Tracing mutations in a minibinder against a rhodanese domain-containing protein

The starting design was a 79-residue helical minibinder that laid its third helix and a short loop against a rhodanese domain-containing protein from a viral metagenome. Every structure and outcome here came from prediction, and no affinity was measured.

Target sequence: MPSPISPQTPLSPETLRDYLRSTKDDWNYITPIDFYNKYYLKRNNVRNAYYLIDLRSNAEYKKGHVKGSKNIYWLHILDEENLKKLPKNKTIFLICYVGHTSSQVLTLLKLLGYNVISIKYGYGLSPVKHVPVAGWLDYGLPLVASSSSK

Starting binder sequence: MSDLSFEELLDRVGELMKKDGLVYVNFAKVVKEVKKTGDKGLKKYAKQIALNNLAFFKNEGIDEKETKELYEAIKKADN

Computed backbone of the complex, before any changes:
């Protein structure tokens, strides 16, 4: 595992280069269907404990999200109040709209020493057809909704 | 369950999703297109959605008898 960047070690091309090269054999990505089968459906086993972050807006989260996910909007992921919620000793899975935001957050959290995996293609926006690289909705995976307080 | 058509089985899954608070709108749209077109690819996709959501119900312990019956019936169905 690459070492986290400490407050006393400035960012340098050398440190980032070593991290970047370490990702050659570990993409830190998982398809929605593999996450579903390997982790989600087995989440009641403590050995499979994980933390799932939904990086979308709260409005989209309320419309439908993966059950058990926590909503932290991606622009606020590094705010102190949110960082203290992130476990260092559990795998953190990231899901966003289509995978772009989760890829940006993935790199930042990996550099900070978290064990993080991005869910490929996020929730997805694909048309109604079967494709091998598709998001959560394209695999027809379950969503729960949050009711409005009204 | 053995007397229900594939499309009727899909309708039952949709109702279970609705009853148990899952977002079902995309599934409902797929089922509508299956009924309209009979397209083999859409049937396969609808079957995938149904089985994935029934696996969720099984994992949550929701409506255990109906979930098991629907899962087995849909799994056997050729589209």
């Amino acid at each position: 595992m690459p070492s986290p960047i400490s407050p006393q070690t400035p960012l340098s091309p050398e440190t980032l280069r070593d991290y970047l090269r370490s990702t050659k054999d570990d993409w830190n990505y998982i398809t929605p269907i593999d996450f579903y089968n390997k982790y989600y459906l087995k989440r009641n086993n403590v050995r499979n404990a994980y933390y799932l972050i939904d990086l979308r807006s709260n409005a989209e989260y309320k419309k439908g999200h993966v059950k058990g996910s926590k909503n932290i909007y991606w622009l606020h992921i590094l705010d102190e109040e949110n960082l203290k919620k992130l476990p260092k000793n559990k795998t953190i899975f990231l899901i966003c709209y289509v995978g772009h935001t989760s890829s940006q957050v993935l790199t930042l959290l990996k550099l900070l020493g978290y064990n993080v995996i991005s869910i490929k293609y996020g929730y997805g926006l694909s048309p109604v057809k079967h494709v091998p690289v598709a998001g959560w909705l394209d695999y027809g995976l379950p969503l729960v909704a949050s009711s409005s307080s009204k | 369950m053995s007397d229900l058509s594939f499309e009727e089985l899909l309708d039952r899954v949709g109702e279970l999703m609705k009853k148990d608070g899952l977002v079902y709108v995309n599934f409902a749209k797929v089922v509508k297109e299956v009924k309209k077109t009979g397209d083999k690819g859409l049937k396969k996709y609808a079957k995938q959605i149904a089985l994935n959501n029934l696996a969720f119900f099984k994992n949550e312990g929701i409506d255990e008898k109906e979930t098991k019956e629907l899962y087995e019936a849909i799994k056997k169905a050729d589209n």

Along that helix, binder Tyr45, Gln48, Asn52 and Asn53 hydrogen-bonded to the target backbone between Leu137 and Gly140. Binder Phe56 rested on target Tyr40, Lys67 and Pro142, and binder Glu60 formed salt bridges with target Arg43 and Lys67. In the loop, binder Val23 paired backbones with target Leu143. All mutations were in the binder, and each variant was made from and compared with the parent sequence, the best design up to then.

The first variant was p.Asn52Tyr/p.Phe56Pro. Both original residues hydrogen-bonded to target Tyr36 through their backbones, and Asn52 also touched target Tyr139 and Leu141. The calculation strongly disfavored the pair. No reliable pose emerged, so neither mutation could be singled out.

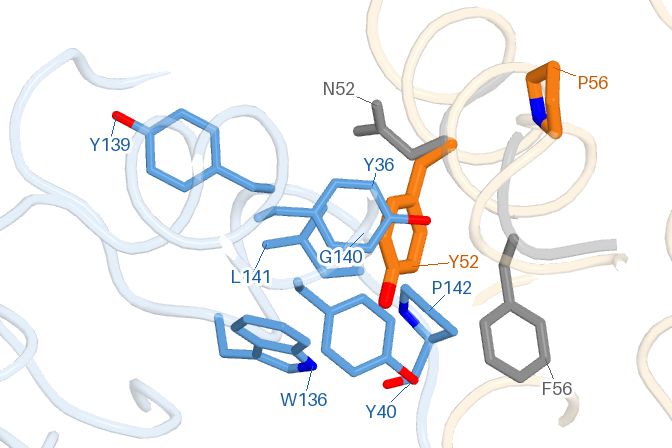
p.Asn52Tyr/p.Phe56Pro overlaid on the parent pose near target Tyr36, Tyr40 and Leu141, with old side chains gray, new ones orange and target residues blue. These views use one predicted model apiece and draw its polar contacts as dashes; the text counts only contacts that most of the models share.

In p.Asn26Asp/p.Asn59Asp, Asn26 had no lasting target contact, while Asn59 lay against target Leu41 and bonded to its backbone. The variant scored far below the parent, with an uncertain placement. Aspartate cannot donate a hydrogen bond as asparagine does, which may have mattered at 59.

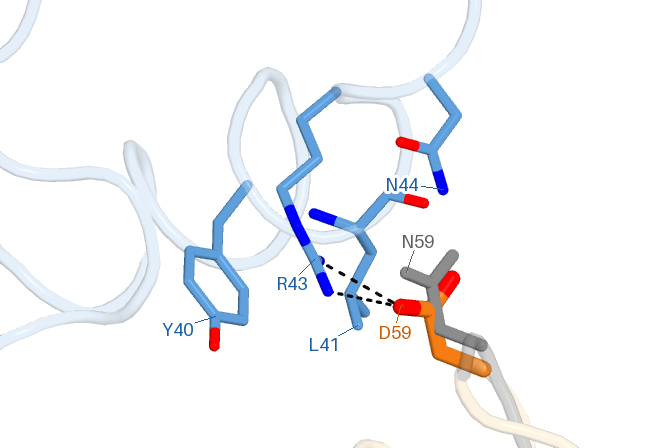
p.Asn59Asp beside target Leu41 and Arg43.

Next, p.Gly21Asn/p.Ile49Val/p.Asn59His/p.Glu60Ser altered a glycine grazing target Leu143 to Ala145, an isoleucine against target Gly140, the Leu41 contact and the salt bridges. It was heavily disfavored and could not be placed reliably. Losing Glu60's charge was one possible cause among several.

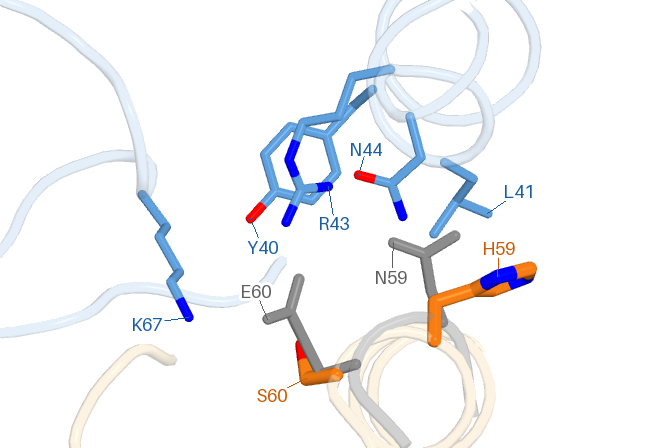
p.Asn59His/p.Glu60Ser on the parent pose, near target Leu41, Arg43 and Lys67.

The variant p.Asn53Tyr/p.Phe56Tyr changed both residues that covered target Pro142, with Asn53 also bonding to the backbone of target Gly140. It scored below the parent, and its pose was doubtful. Two tyrosines may have crowded this patch.

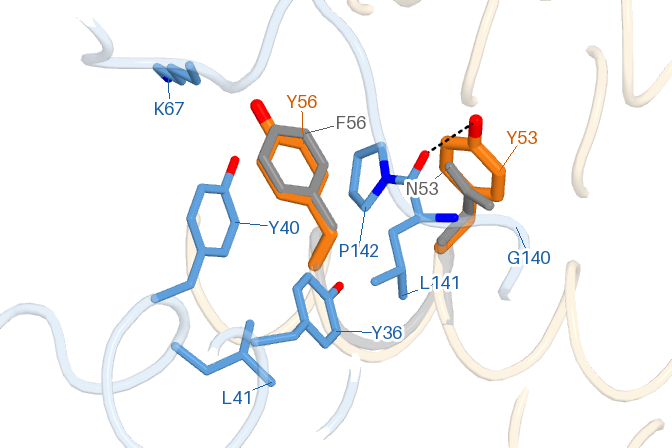
p.Asn53Tyr/p.Phe56Tyr around target Tyr40, Gly140 and Pro142.

Tested alone, p.Asn52Tyr replaced the amide that bonded to the backbone of target Tyr139. The score fell far below the parent's, without a dependable pose. In this background, the ring apparently did not make up for the amide.

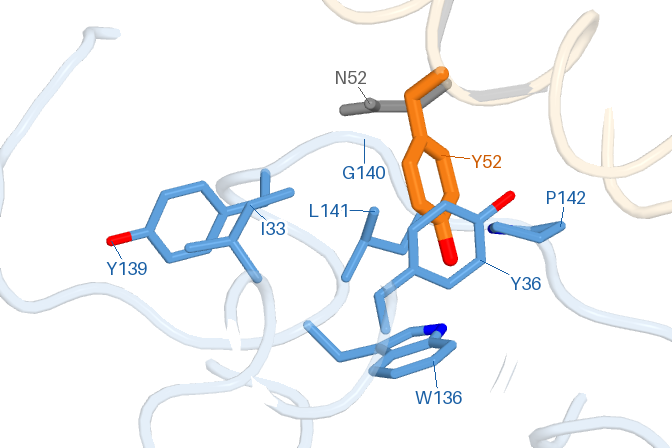
p.Asn52Tyr on the parent pose, near target Ile33, Tyr36 and Tyr139.

With p.Tyr45Lys/p.Asn53Val, the residues bonding to the backbones of target Leu137 and Gly140 were both exchanged. The calculation strongly disfavored this and settled on no convincing arrangement. Valine has no polar group to take over Asn53's bond, a plausible part of the cost.

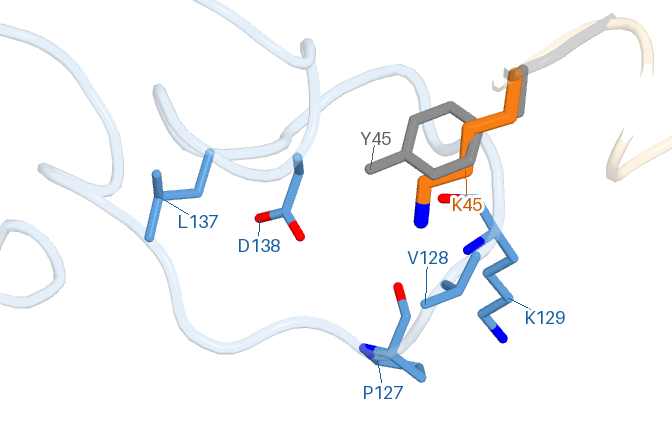
p.Tyr45Lys on the parent pose, near target Lys129, Leu137 and Asp138.

The single mutation p.Asn26Arg lengthened a second-helix residue that had no regular partner on the target. It scored far below the parent. The pose was unreliable, and the original contacts offered no explanation.

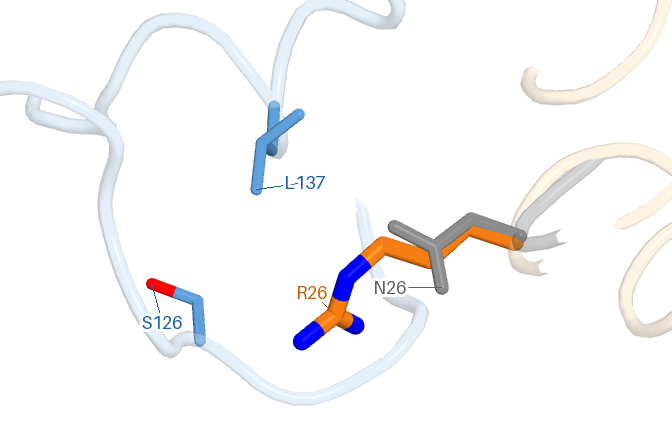
p.Asn26Arg on the parent pose, near target Ser126 and Leu137.

In p.Val30Pro/p.Glu60Arg, Val30 had no persistent target contact, whereas Glu60 paired with target Arg43 and Lys67. The variant was sharply disfavored, with no trustworthy pose. Arginine would face two like charges, and proline could have disturbed the second helix.

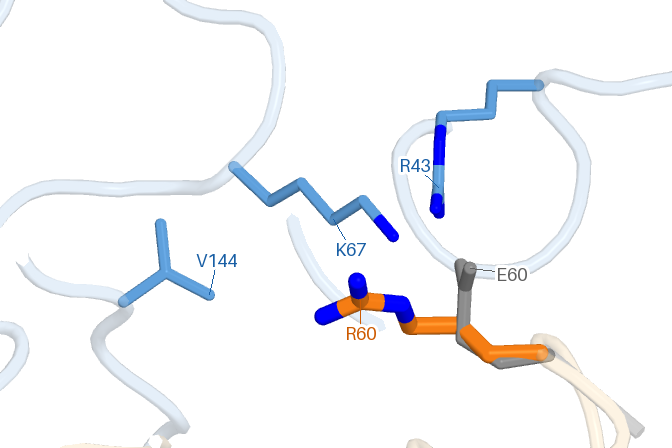
p.Glu60Arg on the parent pose, near target Arg43 and Lys67.

Then p.Ala55Val enlarged a residue that only brushed target Tyr36 and Leu41. It scored below the parent and left the placement uncertain. The branched side chain may have fitted poorly among its neighbors at this stage.

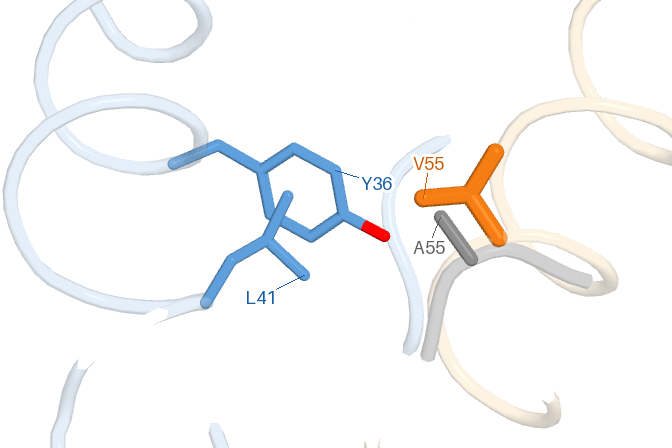
p.Ala55Val beside target Tyr36 and Leu41.

The variant p.Asp20Asn/p.Asn52Tyr neutralized a first-helix residue with no lasting target contact and again replaced the amide by target Tyr139 and Leu141. The calculation favored it, and it became the parent. Tyr52 packed against target Ile33, Tyr36 and Leu141 and kept the backbone bond to Tyr36, although its bond to Tyr139 and binder Tyr45's bond to target Leu137 were gone. The ring appeared to suit this hydrophobic patch. Since Tyr52 alone had scored far lower, Asn20 evidently mattered, but it made no steady contact that would explain why.

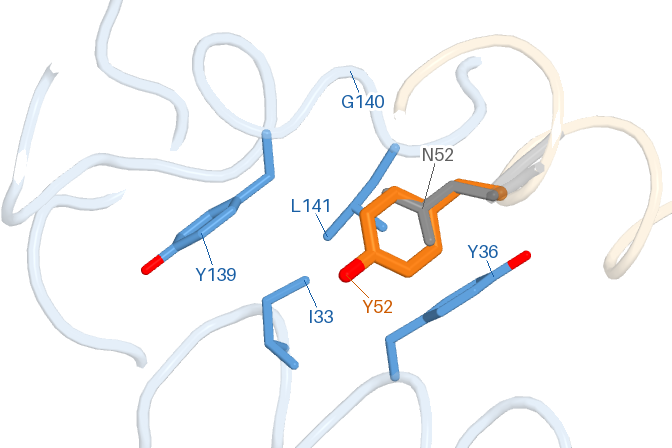
p.Asn52Tyr among target Ile33, Tyr36 and Leu141.

In p.Gly21Pro/p.Val25Ala/p.Leu42Ala/p.Phe56Leu, Gly21 skimmed the target, Val25 and Leu42 had no steady contact with it, and Phe56 lay on target Tyr40, Lys67 and Pro142. This scored far below the new parent and gave no clear pose. Shrinking three hydrophobic side chains may have weakened the fold or the interface.

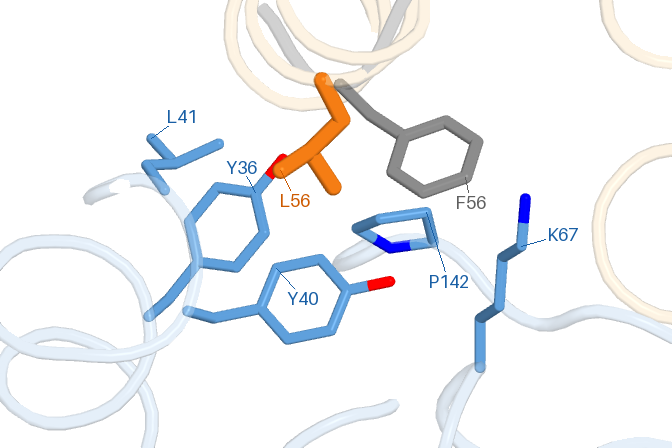
p.Phe56Leu on the parent pose, near target Tyr40, Lys67 and Pro142.

Next came p.Tyr52Asn/p.Glu60Lys, which removed the ring from target Ile33, Tyr36 and Leu141 and reversed the charge facing target Arg43 and Lys67. It was strongly disfavored, with an unresolved pose. Lost packing and charge repulsion could both have contributed.

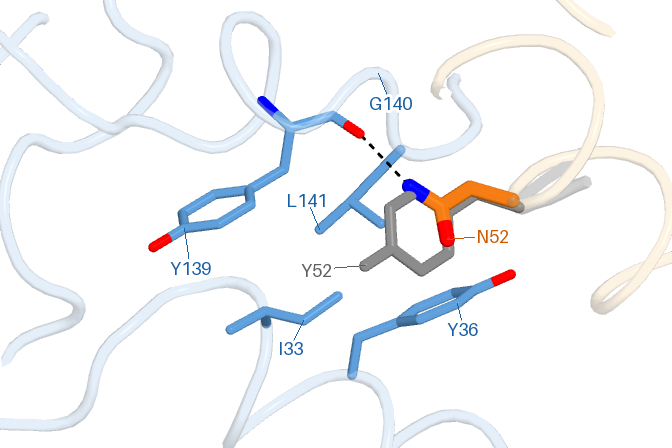
p.Tyr52Asn near target Ile33, Tyr36 and Leu141.

The mutation p.Val23Ile added one carbon to the loop residue that packed and paired backbones with target Leu143. It scored above the parent and was carried forward. Ile23 kept both contacts and also reached target Val144, suggesting that the extra carbon covered more nonpolar surface without upsetting the backbone pairing.

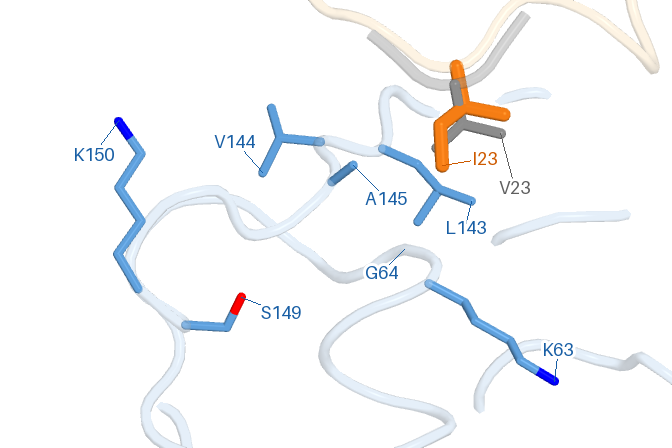
p.Val23Ile beside target Leu143, Val144 and Ala145.

The variant p.Leu22Phe/p.Ala55Phe/p.Phe56Tyr/p.Asn59Ile changed Leu22 and Phe56, both then on target Pro142, and Ala55 and Asn59, both on target Leu41. The calculation heavily disfavored it and found no credible pose. The combined bulk may have been too much.

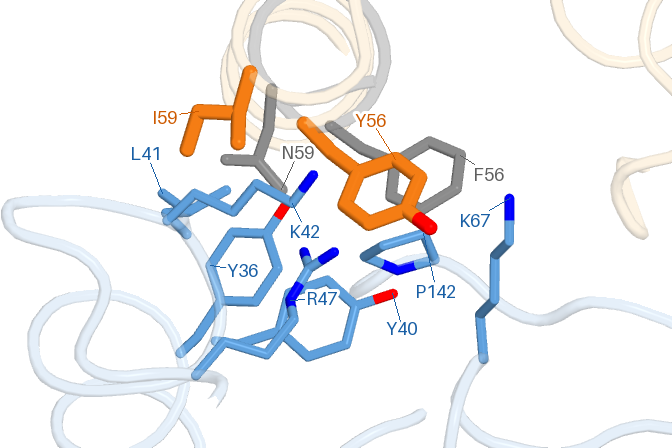
p.Phe56Tyr/p.Asn59Ile on the parent pose, near target Tyr40, Leu41 and Pro142.

With p.Tyr52His/p.Asn59Gln, the ring on target Ile33, Tyr36 and Leu141 became smaller, and the amide on target Leu41 became longer. The score dropped far below the parent's, and the placement was unclear. The more polar histidine may have suited the hydrophobic patch less well, though it was not tested alone.

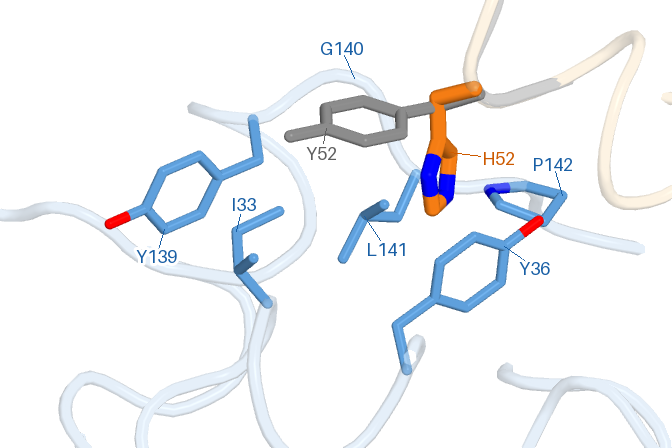
p.Tyr52His on the parent pose, near target Ile33, Tyr36 and Leu141.

The pair p.Asn26Arg/p.Phe56Pro changed a residue still without a steady partner and the ring on target Tyr40, Lys67 and Pro142. It was favored by the calculation and became the parent. Arg26 bonded to the backbone of target Leu137, and Pro56 packed on target Tyr40 and Leu41. Binder Asn59 traded its packing on Leu41 for a bond to that residue's backbone, and binder Glu60 lost its bridge to target Lys67. Arginine's reach and proline's compact ring may have suited a slightly shifted fit. Both had appeared in lower-scoring variants, so their value seemed to depend on context.

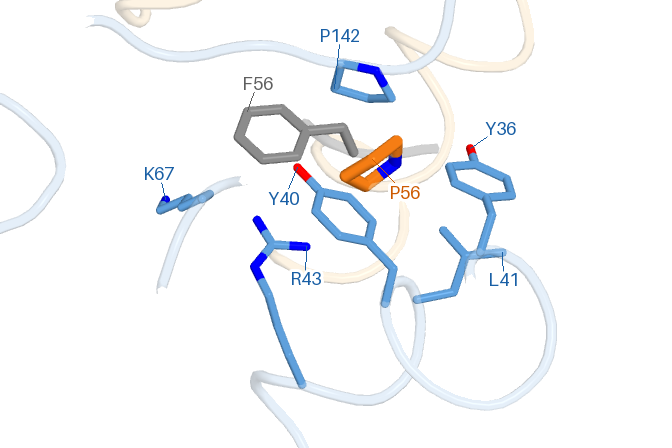
p.Phe56Pro beside target Tyr36, Tyr40 and Leu41.

Then p.Gly61Glu put a side chain on a loop residue with no regular target contact. It scored far below the parent, without a reliable pose. Contacts did not explain this, but the turn after the helix may have needed glycine's flexibility.

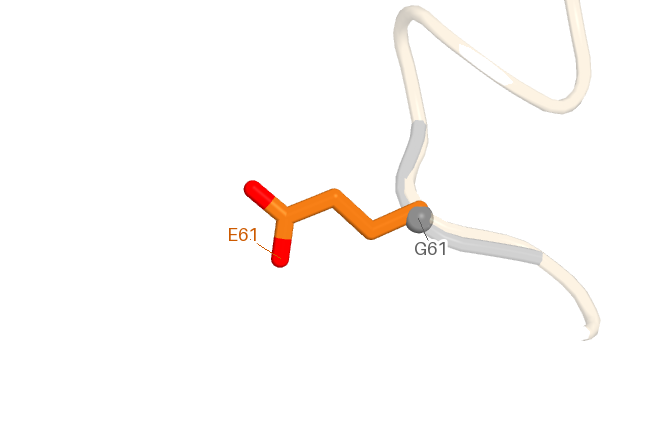
p.Gly61Glu on the parent pose, with no target residue close enough to be drawn.

In p.Ala55Val/p.Phe57Leu/p.Lys58Leu/p.Asn79Gln, Ala55 lightly touched target Tyr36 and Leu41, and the other three had no lasting target contacts. The variant scored above the parent and replaced it. Val55 packed on Leu41, while the other new residues still made no steady contact. Binder Pro56 gained target Tyr36 and binder Glu60 regained target Lys67, but binder Leu22 left target Pro142 and binder Asn59 lost its bond to Leu41. Closer nonpolar packing may have helped, though Val55 alone had been disfavored earlier and no single mutation could be credited.

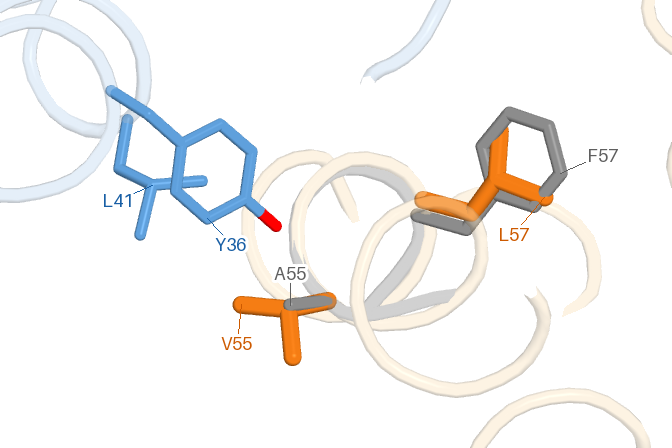
p.Ala55Val/p.Phe57Leu with target Tyr36 and Leu41.

The variant p.Gly21Asp/p.Tyr52Ile changed the glycine skimming target Leu143 to Ala145 and the ring on target Ile33, Tyr36 and Leu141. It was strongly disfavored. Ile52 kept Tyr36 and Leu141 but no longer reached Ile33, Asp21 only grazed Leu143 and Val144, and binder Arg26 gained packing on target Leu137. The shorter reach at 52 was a plausible cause, as was the loss of the loop glycine.

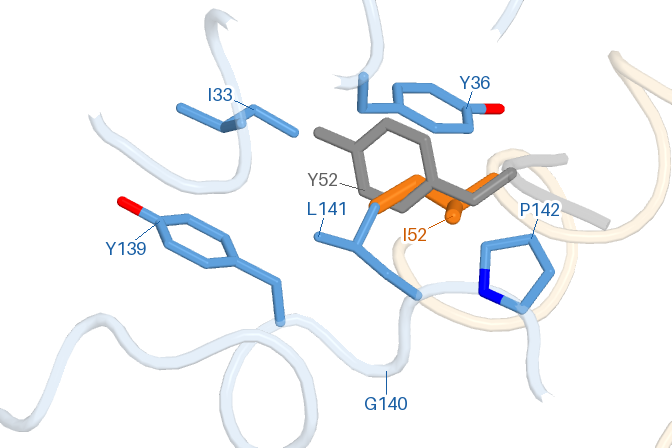
p.Tyr52Ile near target Ile33, Tyr36 and Leu141.

The best design overall carried p.Asp20Asn/p.Val23Ile/p.Asn26Arg/p.Asn52Tyr/p.Ala55Val/p.Phe56Pro/p.Phe57Leu/p.Lys58Leu/p.Asn79Gln. It scored far above the start, and its interface was predicted with confidence.

Final binder sequence: MSDLSFEELLDRVGELMKKNGLIYVRFAKVVKEVKKTGDKGLKKYAKQIALYNLVPLLNEGIDEKETKELYEAIKKADQ

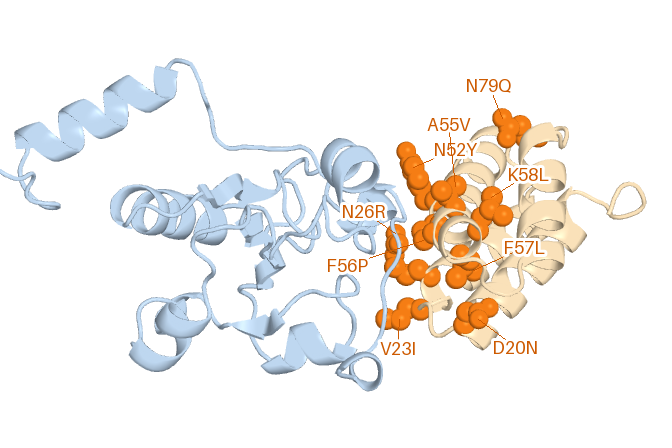
The final complex, with the target pale blue, the binder pale orange and side chains that differ from the start as orange spheres.

Against this target, the predictions favored nonpolar cover on two patches. One took binder Tyr52 across target Ile33, Tyr36 and Leu141, with compact Val55 and Pro56 next to it on target Leu41 and, for Pro56, Tyr36 and Tyr40. The other took binder Ile23 along target Leu143 to Ala145, with its backbone pairing intact. Between them, the preferred design offered hydrogen-bond donors, with binder Arg26, Tyr45, Gln48 and Asn53 meeting the backbones of target Leu137, Asp138, Tyr139 and Gly140, respectively. Binder Ile49 packed on Gly140, and the acidic Glu60 faced target Arg43 and Lys67.

The predictions argued against replacing binder Gly61. They also disfavored variants that removed the acid at 60, shrank Tyr52 once it was established, or altered Gly21, Asn53 or Asn59, although those changes always came with others. Tyr52, Arg26 and Val55 each scored lower alone and were favored only in later combinations, so the predictions supported them together with their accompanying mutations.